Mutations at the interface of a nanobody with the toxin RelE

The surface covered by the nanobody lay across the N-terminal strand and C-terminal helix of RelE, an addiction module toxin from Alphaproteobacteria. It combined aromatic and aliphatic side chains with several charged ones, and the binder met it mainly through CDR2 and CDR3. All structures and binding effects were computed with a model, and none was measured.

Target sequence: MDFFRTKSYEKGLKRLAKLGASQADLDAIEPMIAANPETGDLIKGSGGLRKMRFAYGAAGKSGGGRTIYYVLIGEDQAYLLTAYPKVDKDDLSADELKMFKALIKELLK

Starting nanobody: EVQLVESGGGVVQPGGSLRLSCAASGFPVGSRNTYWYRQAAGIERELIASINVLELIKYVDSVKGRFTISRDNSENTMYLQMNSLRAEDTGLYYCAADKGPTRRPLSPVGYWGQGTLVTVSS

Structure prediction before any mutation:
């Protein structure tokens, strides 16, 4: 499976690392999606965006992290749209959702 | 005419860092899919990082977490920040661009730079 990252995703990994995610925690995100592309819950009204939860750090105080992604099953491709700690937010904002939906529409044209 | 000129190669010790630059002319650097390739002696050229017109980024596994691709549209330049360099990173590094336009995350190379040499020696 090929993985493609947005700038938002890369910023999210840096934020997670600052909050205690190890490199091993962050490196596990792609293998989890590759093993089961549908592991994340579909976000209603998103046109196919998924939210996957993952644990990081020893403390676990924050309830872990989230990855928002989109999978093209027929192309064996995944798009890593953003990642964030739950303490920052649990769900995408309406503006973020609109932005990622627009990106996927441009990609699929 | 489309031209790509790499710079920033050199000799570094293992664990060191280098930043490669790819100055583009003849097109806005953000208007095409652009790539970094490397070629070690006796091996075919391999893709190591890409950034497309929608700014989607791909790395090969051997460089993930160590290398960072970026573009600066005001300088019309693409960069590769290479950290935690290893002996196996030694090789000739090429920047490349597609013929455009496309929204696909990867596309065939249409143009090559001349390459810049990176040597990691202990």
């Amino acid at each position: 499976m090929d993985f493609f990252r947005t700038k938002s995703y890369e910023k999210g990994l840096k934020r997670l690392a600052k909050l205690g995610a190890s490199q091993a925690d962050l490196d596990a995100i792609e293998p989890m999606i590759a093993a089961n592309p549908e592991t994340g819950d579909l976000i209603k009204g998103s046109g196919g965006l998924r939210k996957m939860r993952f644990a990081y750090g020893a403390a676990g105080k924050s309830g872990g992290g989230r990855t928002i992604y989109y999978v093209l099953i027929g192309e064996d491709q995944a798009y890593l749209l953003t990642a964030y700690p739950k303490v920052d937010k649990d769900d995408l904002s309406a503006d973020e959702l609109k932005m990622f939906k627009a990106l996927i529409k441009e990609l699929l044209k | 005419e489309v031209q790509l000129v790499e710079s920033g190669g050199g000799v570094v010790q293992p664990g060191g860092s280098l930043r490669l630059s790819c100055a583009a002319s003849g097109f806005p650097v953000g208007s095409r899919n652009t790539y970094w390739y490397r070629q070690a002696a006796g091996i075919e050229r391999e893709l190591i990082a890409s950034i497309n017109v929608l700014e989607l980024i791909k790395y090969v596994d051997s460089v993930k977490g160590r290398f960072t691709i970026s573009r600066d549209n005001s300088e019309n330049t693409m960069y590769l920040q290479m950290n935690s360099l290893r002996a196996e990173d030694t090789g000739l590094y090429y920047c490349a661009a597609d013929k455009g336009p496309t929204r696909r995350p990867l596309s065939p190379v249409g143009y090559w730079g001349q390459g810049t040499l990176v040597t990691v020696s202990s």

Numbering is sequential along each chain and follows no antibody scheme. Each step mutated the reference, meaning the best binder up to that point.

In step 1, L56→V + K58→Y + R103→H improved predicted binding and became the reference. Binder V56 kept target L107 and exchanged T6 and Y79 for F4. Binder Y58 gave up a salt bridge to target D2 but lay against both D2 and F4, while binder H103 added a hydrogen bond to target E106. Closer packing around F4 may have helped, although no mutation was isolated.

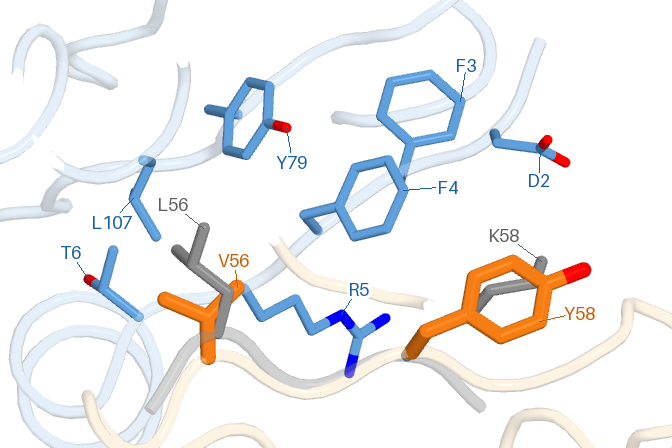
L56→V and K58→Y near target D2, F4 and L107, with old side chains gray, new ones orange and target residues blue. Throughout, dashed lines are the polar contacts of just the one model drawn; a bond that most other predictions lack is treated as absent in the text.

Predicted affinity fell sharply in step 2, E55→M + V56→D + P105→L, and the binder could not be placed reliably. Likely costs were the lost salt bridge to target K7 and an aspartate facing the nonpolar target residues F4 and L107.

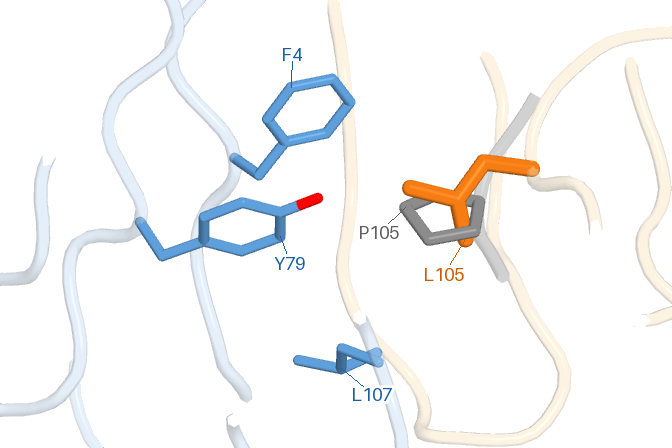
P105→L on the reference pose, near target F4, Y79 and L107.

Step 3, L54→M + R104→Q, scored far below the reference and gave no dependable complex. Binder L54 had rested on target L103 and L107. Binder R104 had formed a salt bridge with target E75 and hydrogen bonds to the backbone of L108 and K109, a combination that neutral glutamine could not supply.

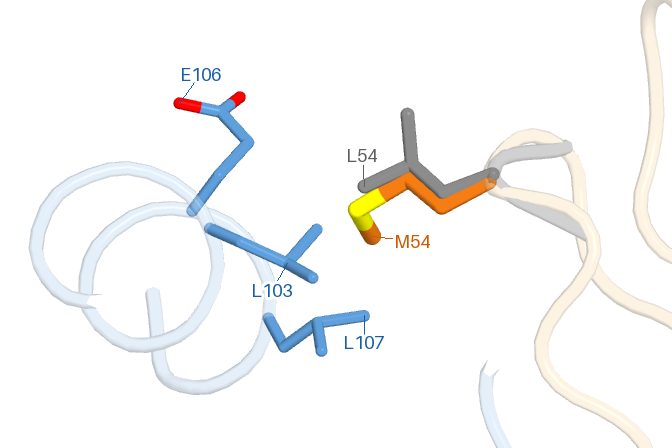
L54→M on the reference pose, near target L103 and L107.

In step 4, V56→W + H103→Y was predicted to diminish binding. The tryptophan reached further target residues, including Y79, L81 and I104, but the tyrosine lost the hydrogen bond to target E106. Binder D61 and K64 also came near like charges on target E30 and R5, so the wider packing apparently did not repay its costs.

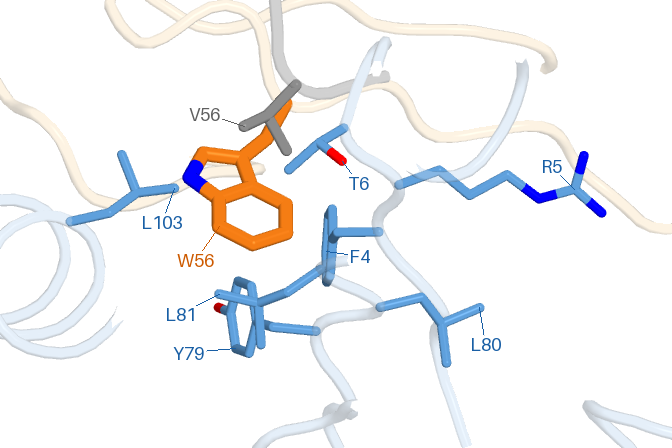
V56→W among target F4, T6, Y79 and L81.

Step 5, Y58→F + R104→Q, greatly reduced predicted binding and left the pose uncertain. Phenylalanine retained the ring that had covered target D2 and F4, making the loss of the arginine the more plausible cause.

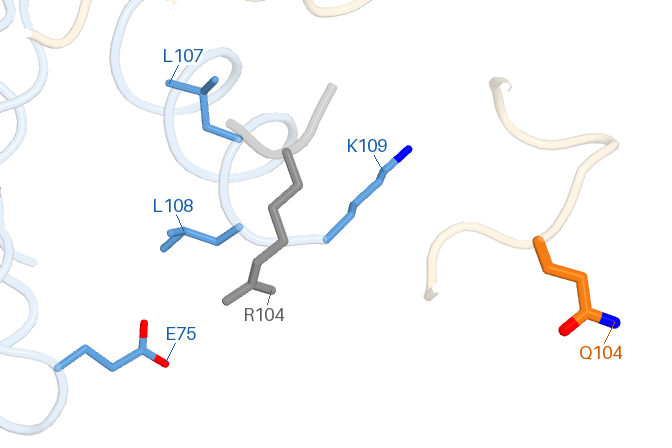
R104→Q on the reference pose, near target E75, L108 and K109.

The step 6 variant, I57→E + R104→E, was expected to be a much weaker binder and had no settled orientation. Binder I57 had bonded to target R5 through its backbone, which glutamate could also do. Charge reversal at binder position 104, however, would have set an acid against target E75.

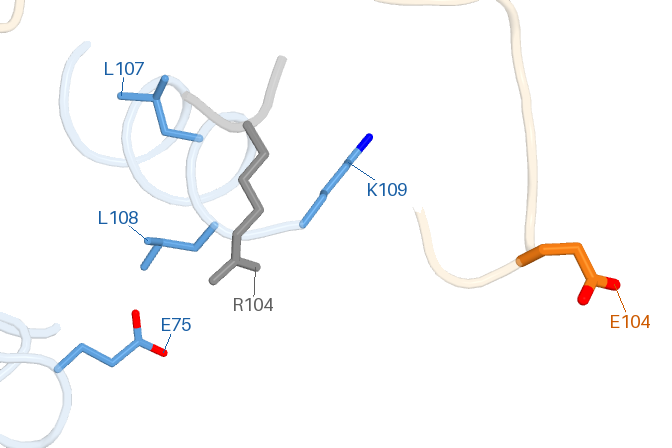
R104→E on the reference pose, near target E75 and K109.

With E55→K + P105→R in step 7, predicted affinity fell steeply and no reliable complex emerged. The lysine probably repelled target K7, and the arginine brought a charge to where proline had touched the rings of target F4 and Y79.

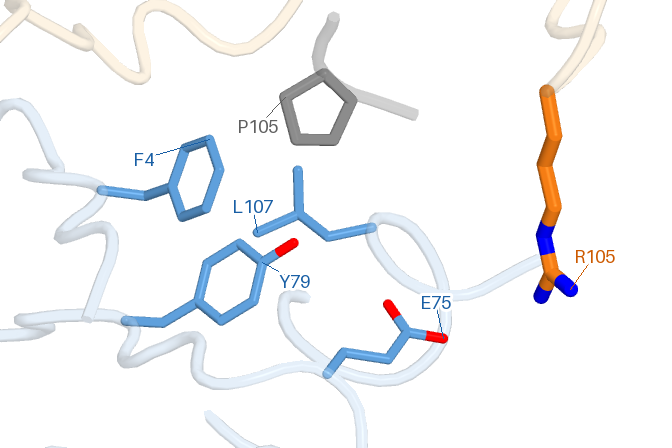
P105→R on the reference pose, near target F4 and Y79.

Step 8, V56→A + R104→K, scored far below the reference, with its placement unresolved. Alanine offered less surface to target F4 and L107. Lysine kept the positive charge but lacked the branched guanidinium group that lets arginine donate several hydrogen bonds across a wide span.

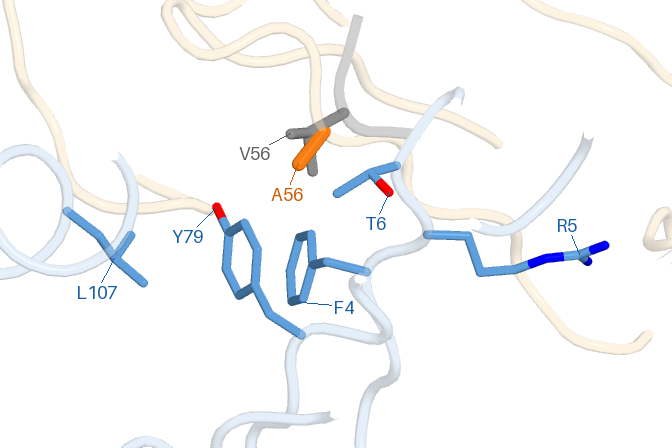
V56→A near target F4 and L107.

In step 9, H103→Y + R104→D was predicted to diminish binding severely. The pose was undefined, whereas the same tyrosine had allowed one in step 4. This pointed toward the aspartate, which was short and shared the charge of target E75.

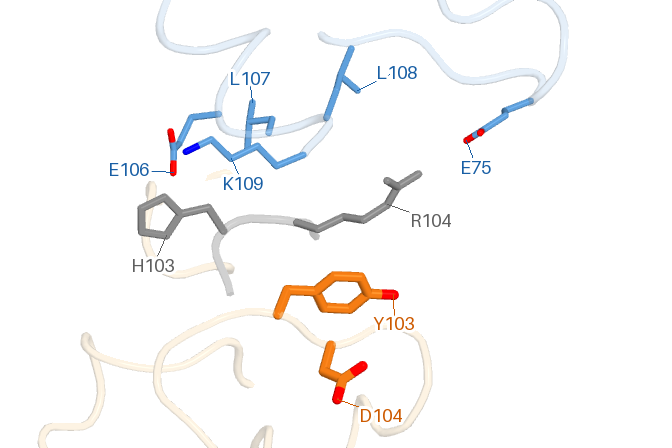
H103→Y and R104→D on the reference pose, near target E75 and E106.

Predicted binding was much reduced by L54→F + Y58→S in step 10, and the contacts could not be established. Phenylalanine may have fitted poorly against target L103 and L107, while serine removed the ring lying over target D2 and F4.

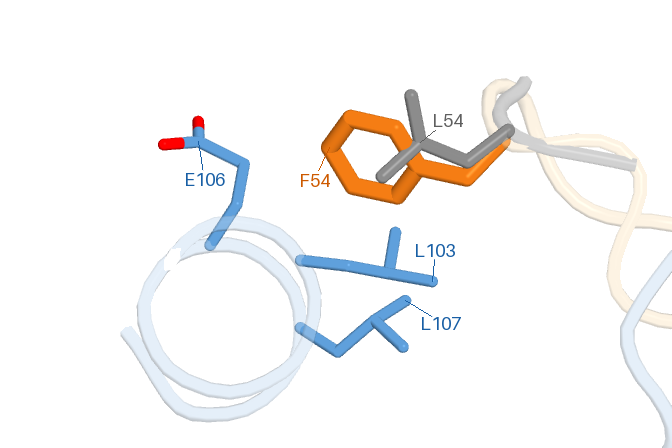
L54→F on the reference pose, near target L103 and L107.

Step 11, L54→Y + E55→D + I57→T, scored far below the reference and yielded no trustworthy pose. A bulky, more polar ring beside the target's helical leucines could have contributed, as could a shorter acid reaching for target K7.

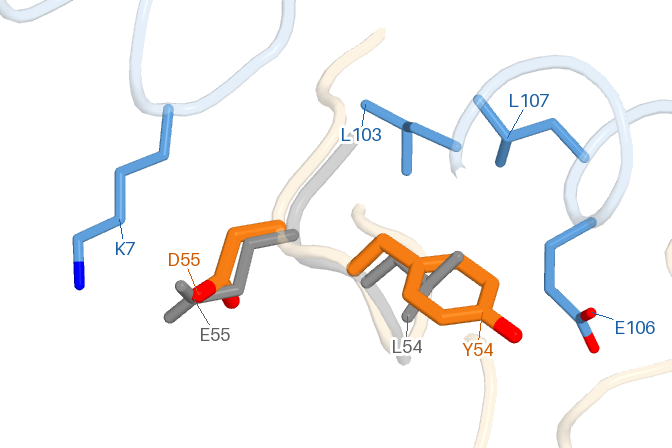
L54→Y and E55→D on the reference pose, near target K7, L103 and L107.

After L54→V + R104→E in step 12, predicted affinity fell heavily and the binder's position was uncertain. Valine presumably reached less far toward target L103 and L107, and glutamate again opposed target E75.

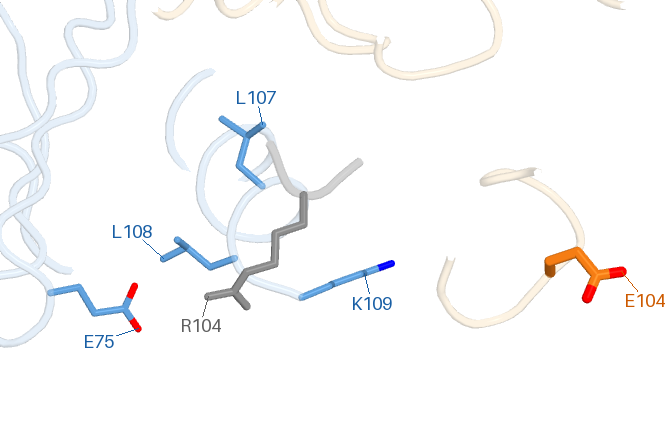
R104→E on the reference pose, near target E75 and L108.

Step 13, E55→Y + H103→K + R104→N, was expected to give a far weaker binder. No clear complex formed in the model, perhaps because the salt bridges to target K7 and E75 were removed together.

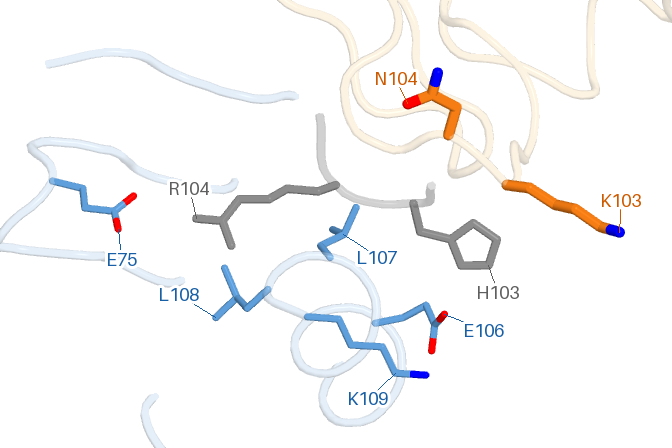
R104→N and H103→K on the reference pose, near target E75 and E106.

In step 14, I57→V + R104→Y + L106→K strongly reduced predicted binding, leaving no reliable pose. Valine could preserve the backbone bond to target R5, so the likelier causes were the missing arginine and a lysine replacing the leucine on target F4.

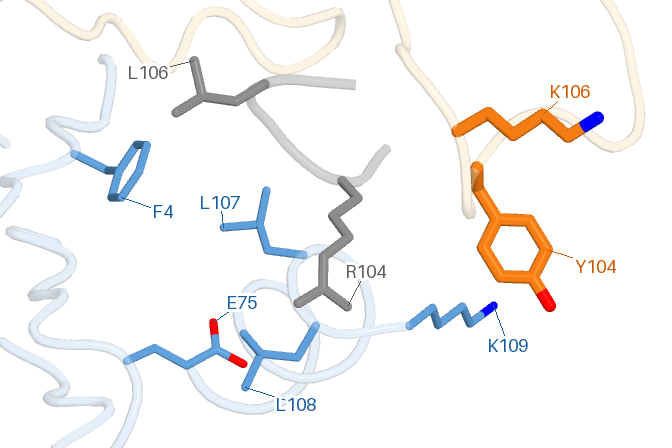
R104→Y and L106→K on the reference pose, near target F4 and E75.

Step 15, R104→K + L106→N, scored far below the reference and could not be positioned with confidence. Asparagine was a polar substitute for the leucine against target F4, so the result could not be assigned to the lysine alone.

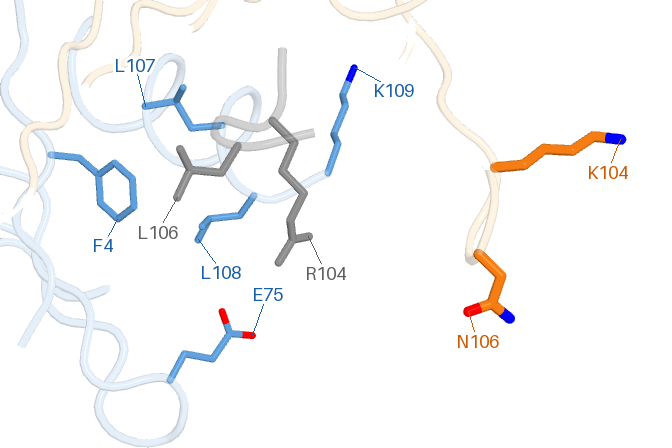
R104→K and L106→N on the reference pose, near target F4 and E75.

In step 16, P28→T + V56→L + D98→P was predicted to diminish binding greatly, and the pose was indeterminate. Binder P28 and D98 had no stable target contacts, and L56 had been accommodated in the starting design. Contacts therefore explained little, although removing one proline and adding another may have reshaped the loops.

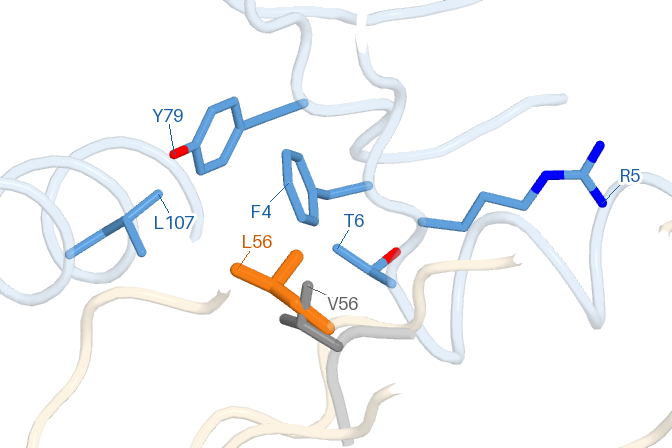
V56→L near target F4, T6, Y79 and L107.

With I57→W + G100→E in step 17, predicted affinity rose, and the variant became the reference. Binder W57 kept the backbone bond to target R5 and added packing against T6 and K7, while binder E100 made no lasting contact. Elsewhere, binder Y58 gained a hydrogen bond to target D2 and binder P105 reached target L107, though binder E55 stopped packing against K7. The added contacts plausibly helped, but the two mutations were not separated.

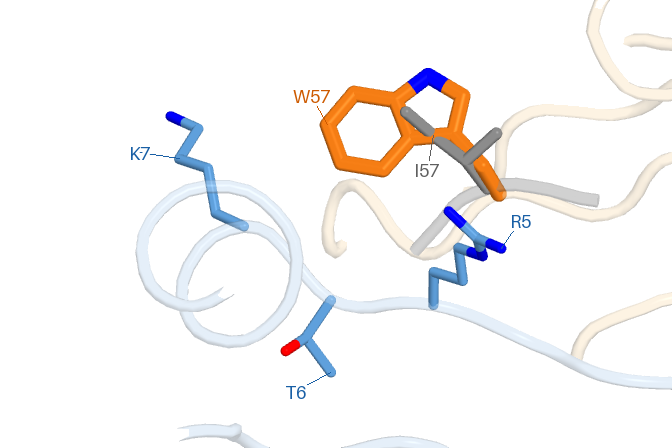
I57→W beside target R5, T6 and K7.

Step 18, W57→M + Y58→R + R104→E, scored far below the new reference, with no well-defined complex. It removed both rings lying along the target's N-terminal segment, as well as the arginine that had bonded to the backbone of target L108 and K109. Any of these losses could have mattered.

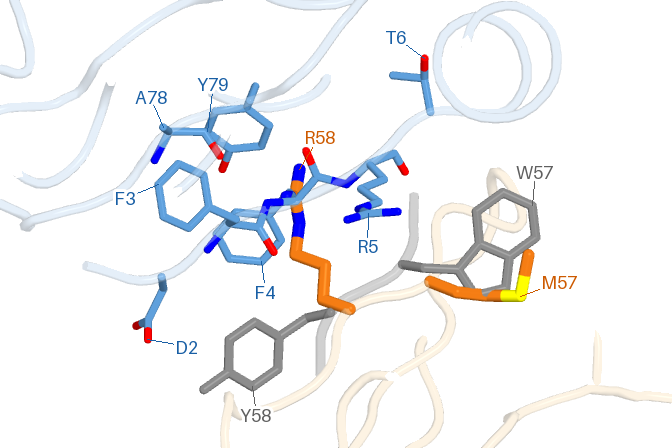
W57→M and Y58→R on the reference pose, near target D2, F4 and R5.

In step 19, V53→T + W57→V was predicted to boost binding, and both mutations were kept. Binder V57 retained the backbone bond to target R5 and now packed against that residue instead of T6 and K7. Valine's preference for extended backbones may have suited this pairing, although an indirect effect of binder T53, which had no stable contact, was also possible. Binder E55 regained its packing against target K7 and binder V56 added target T6, while binder H103 lost its hydrogen bond to target E106.

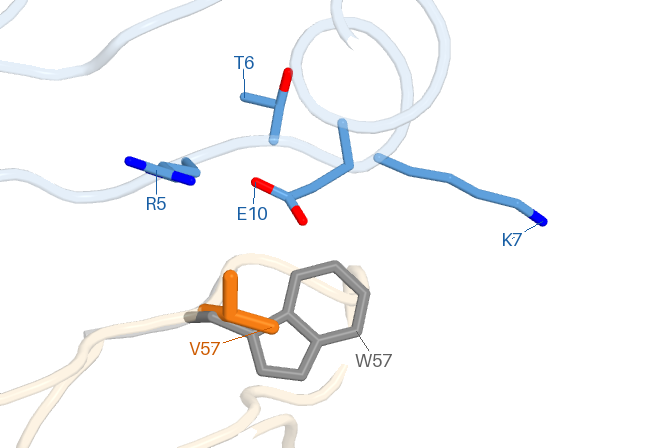
W57→V beside target R5, T6 and K7.

The step 19 variant was the best design overall. It scored far above the starting nanobody, had a confidently predicted interface, and carried V53→T + L56→V + I57→V + K58→Y + G100→E + R103→H.

Final nanobody: EVQLVESGGGVVQPGGSLRLSCAASGFPVGSRNTYWYRQAAGIERELIASINTLEVVYYVDSVKGRFTISRDNSENTMYLQMNSLRAEDTGLYYCAADKEPTHRPLSPVGYWGQGTLVTVSS

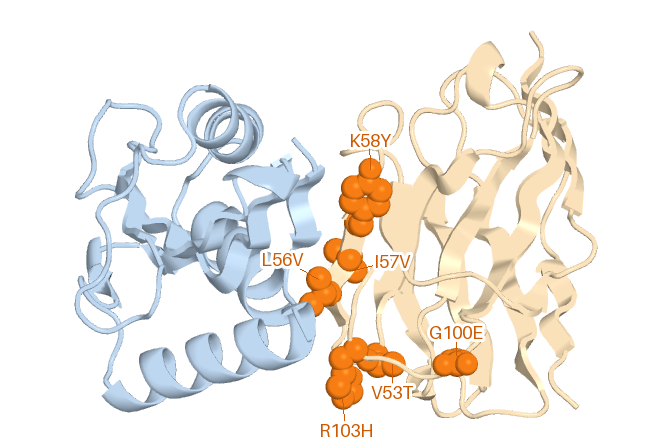
The final complex, with the target pale blue, the binder pale orange and side chains that differ from the start as orange spheres.

The predictions favored a binder that covered target F4, Y79, L103 and L107 with compact nonpolar side chains, namely binder L54, V56, P105 and L106. Along the target's N-terminal strand, they favored a backbone hydrogen bond from binder position 57 to R5, with valine there in the best design, and a tyrosine at 58 that covered F4 and bonded to D2. Around this core, binder E55 and K64 formed salt bridges with target K7 and E30, and binder H103 lay against target E106.

The predictions also favored keeping binder R104. Every variant that replaced it, even with lysine, scored far lower, although it was never mutated alone and was not among the final design's main contacts. Other changes to avoid, likewise inferred from combined mutations, were charged or polar residues at binder positions 56, 105 and 106, tryptophan at 56, and replacement of binder L54 or E55.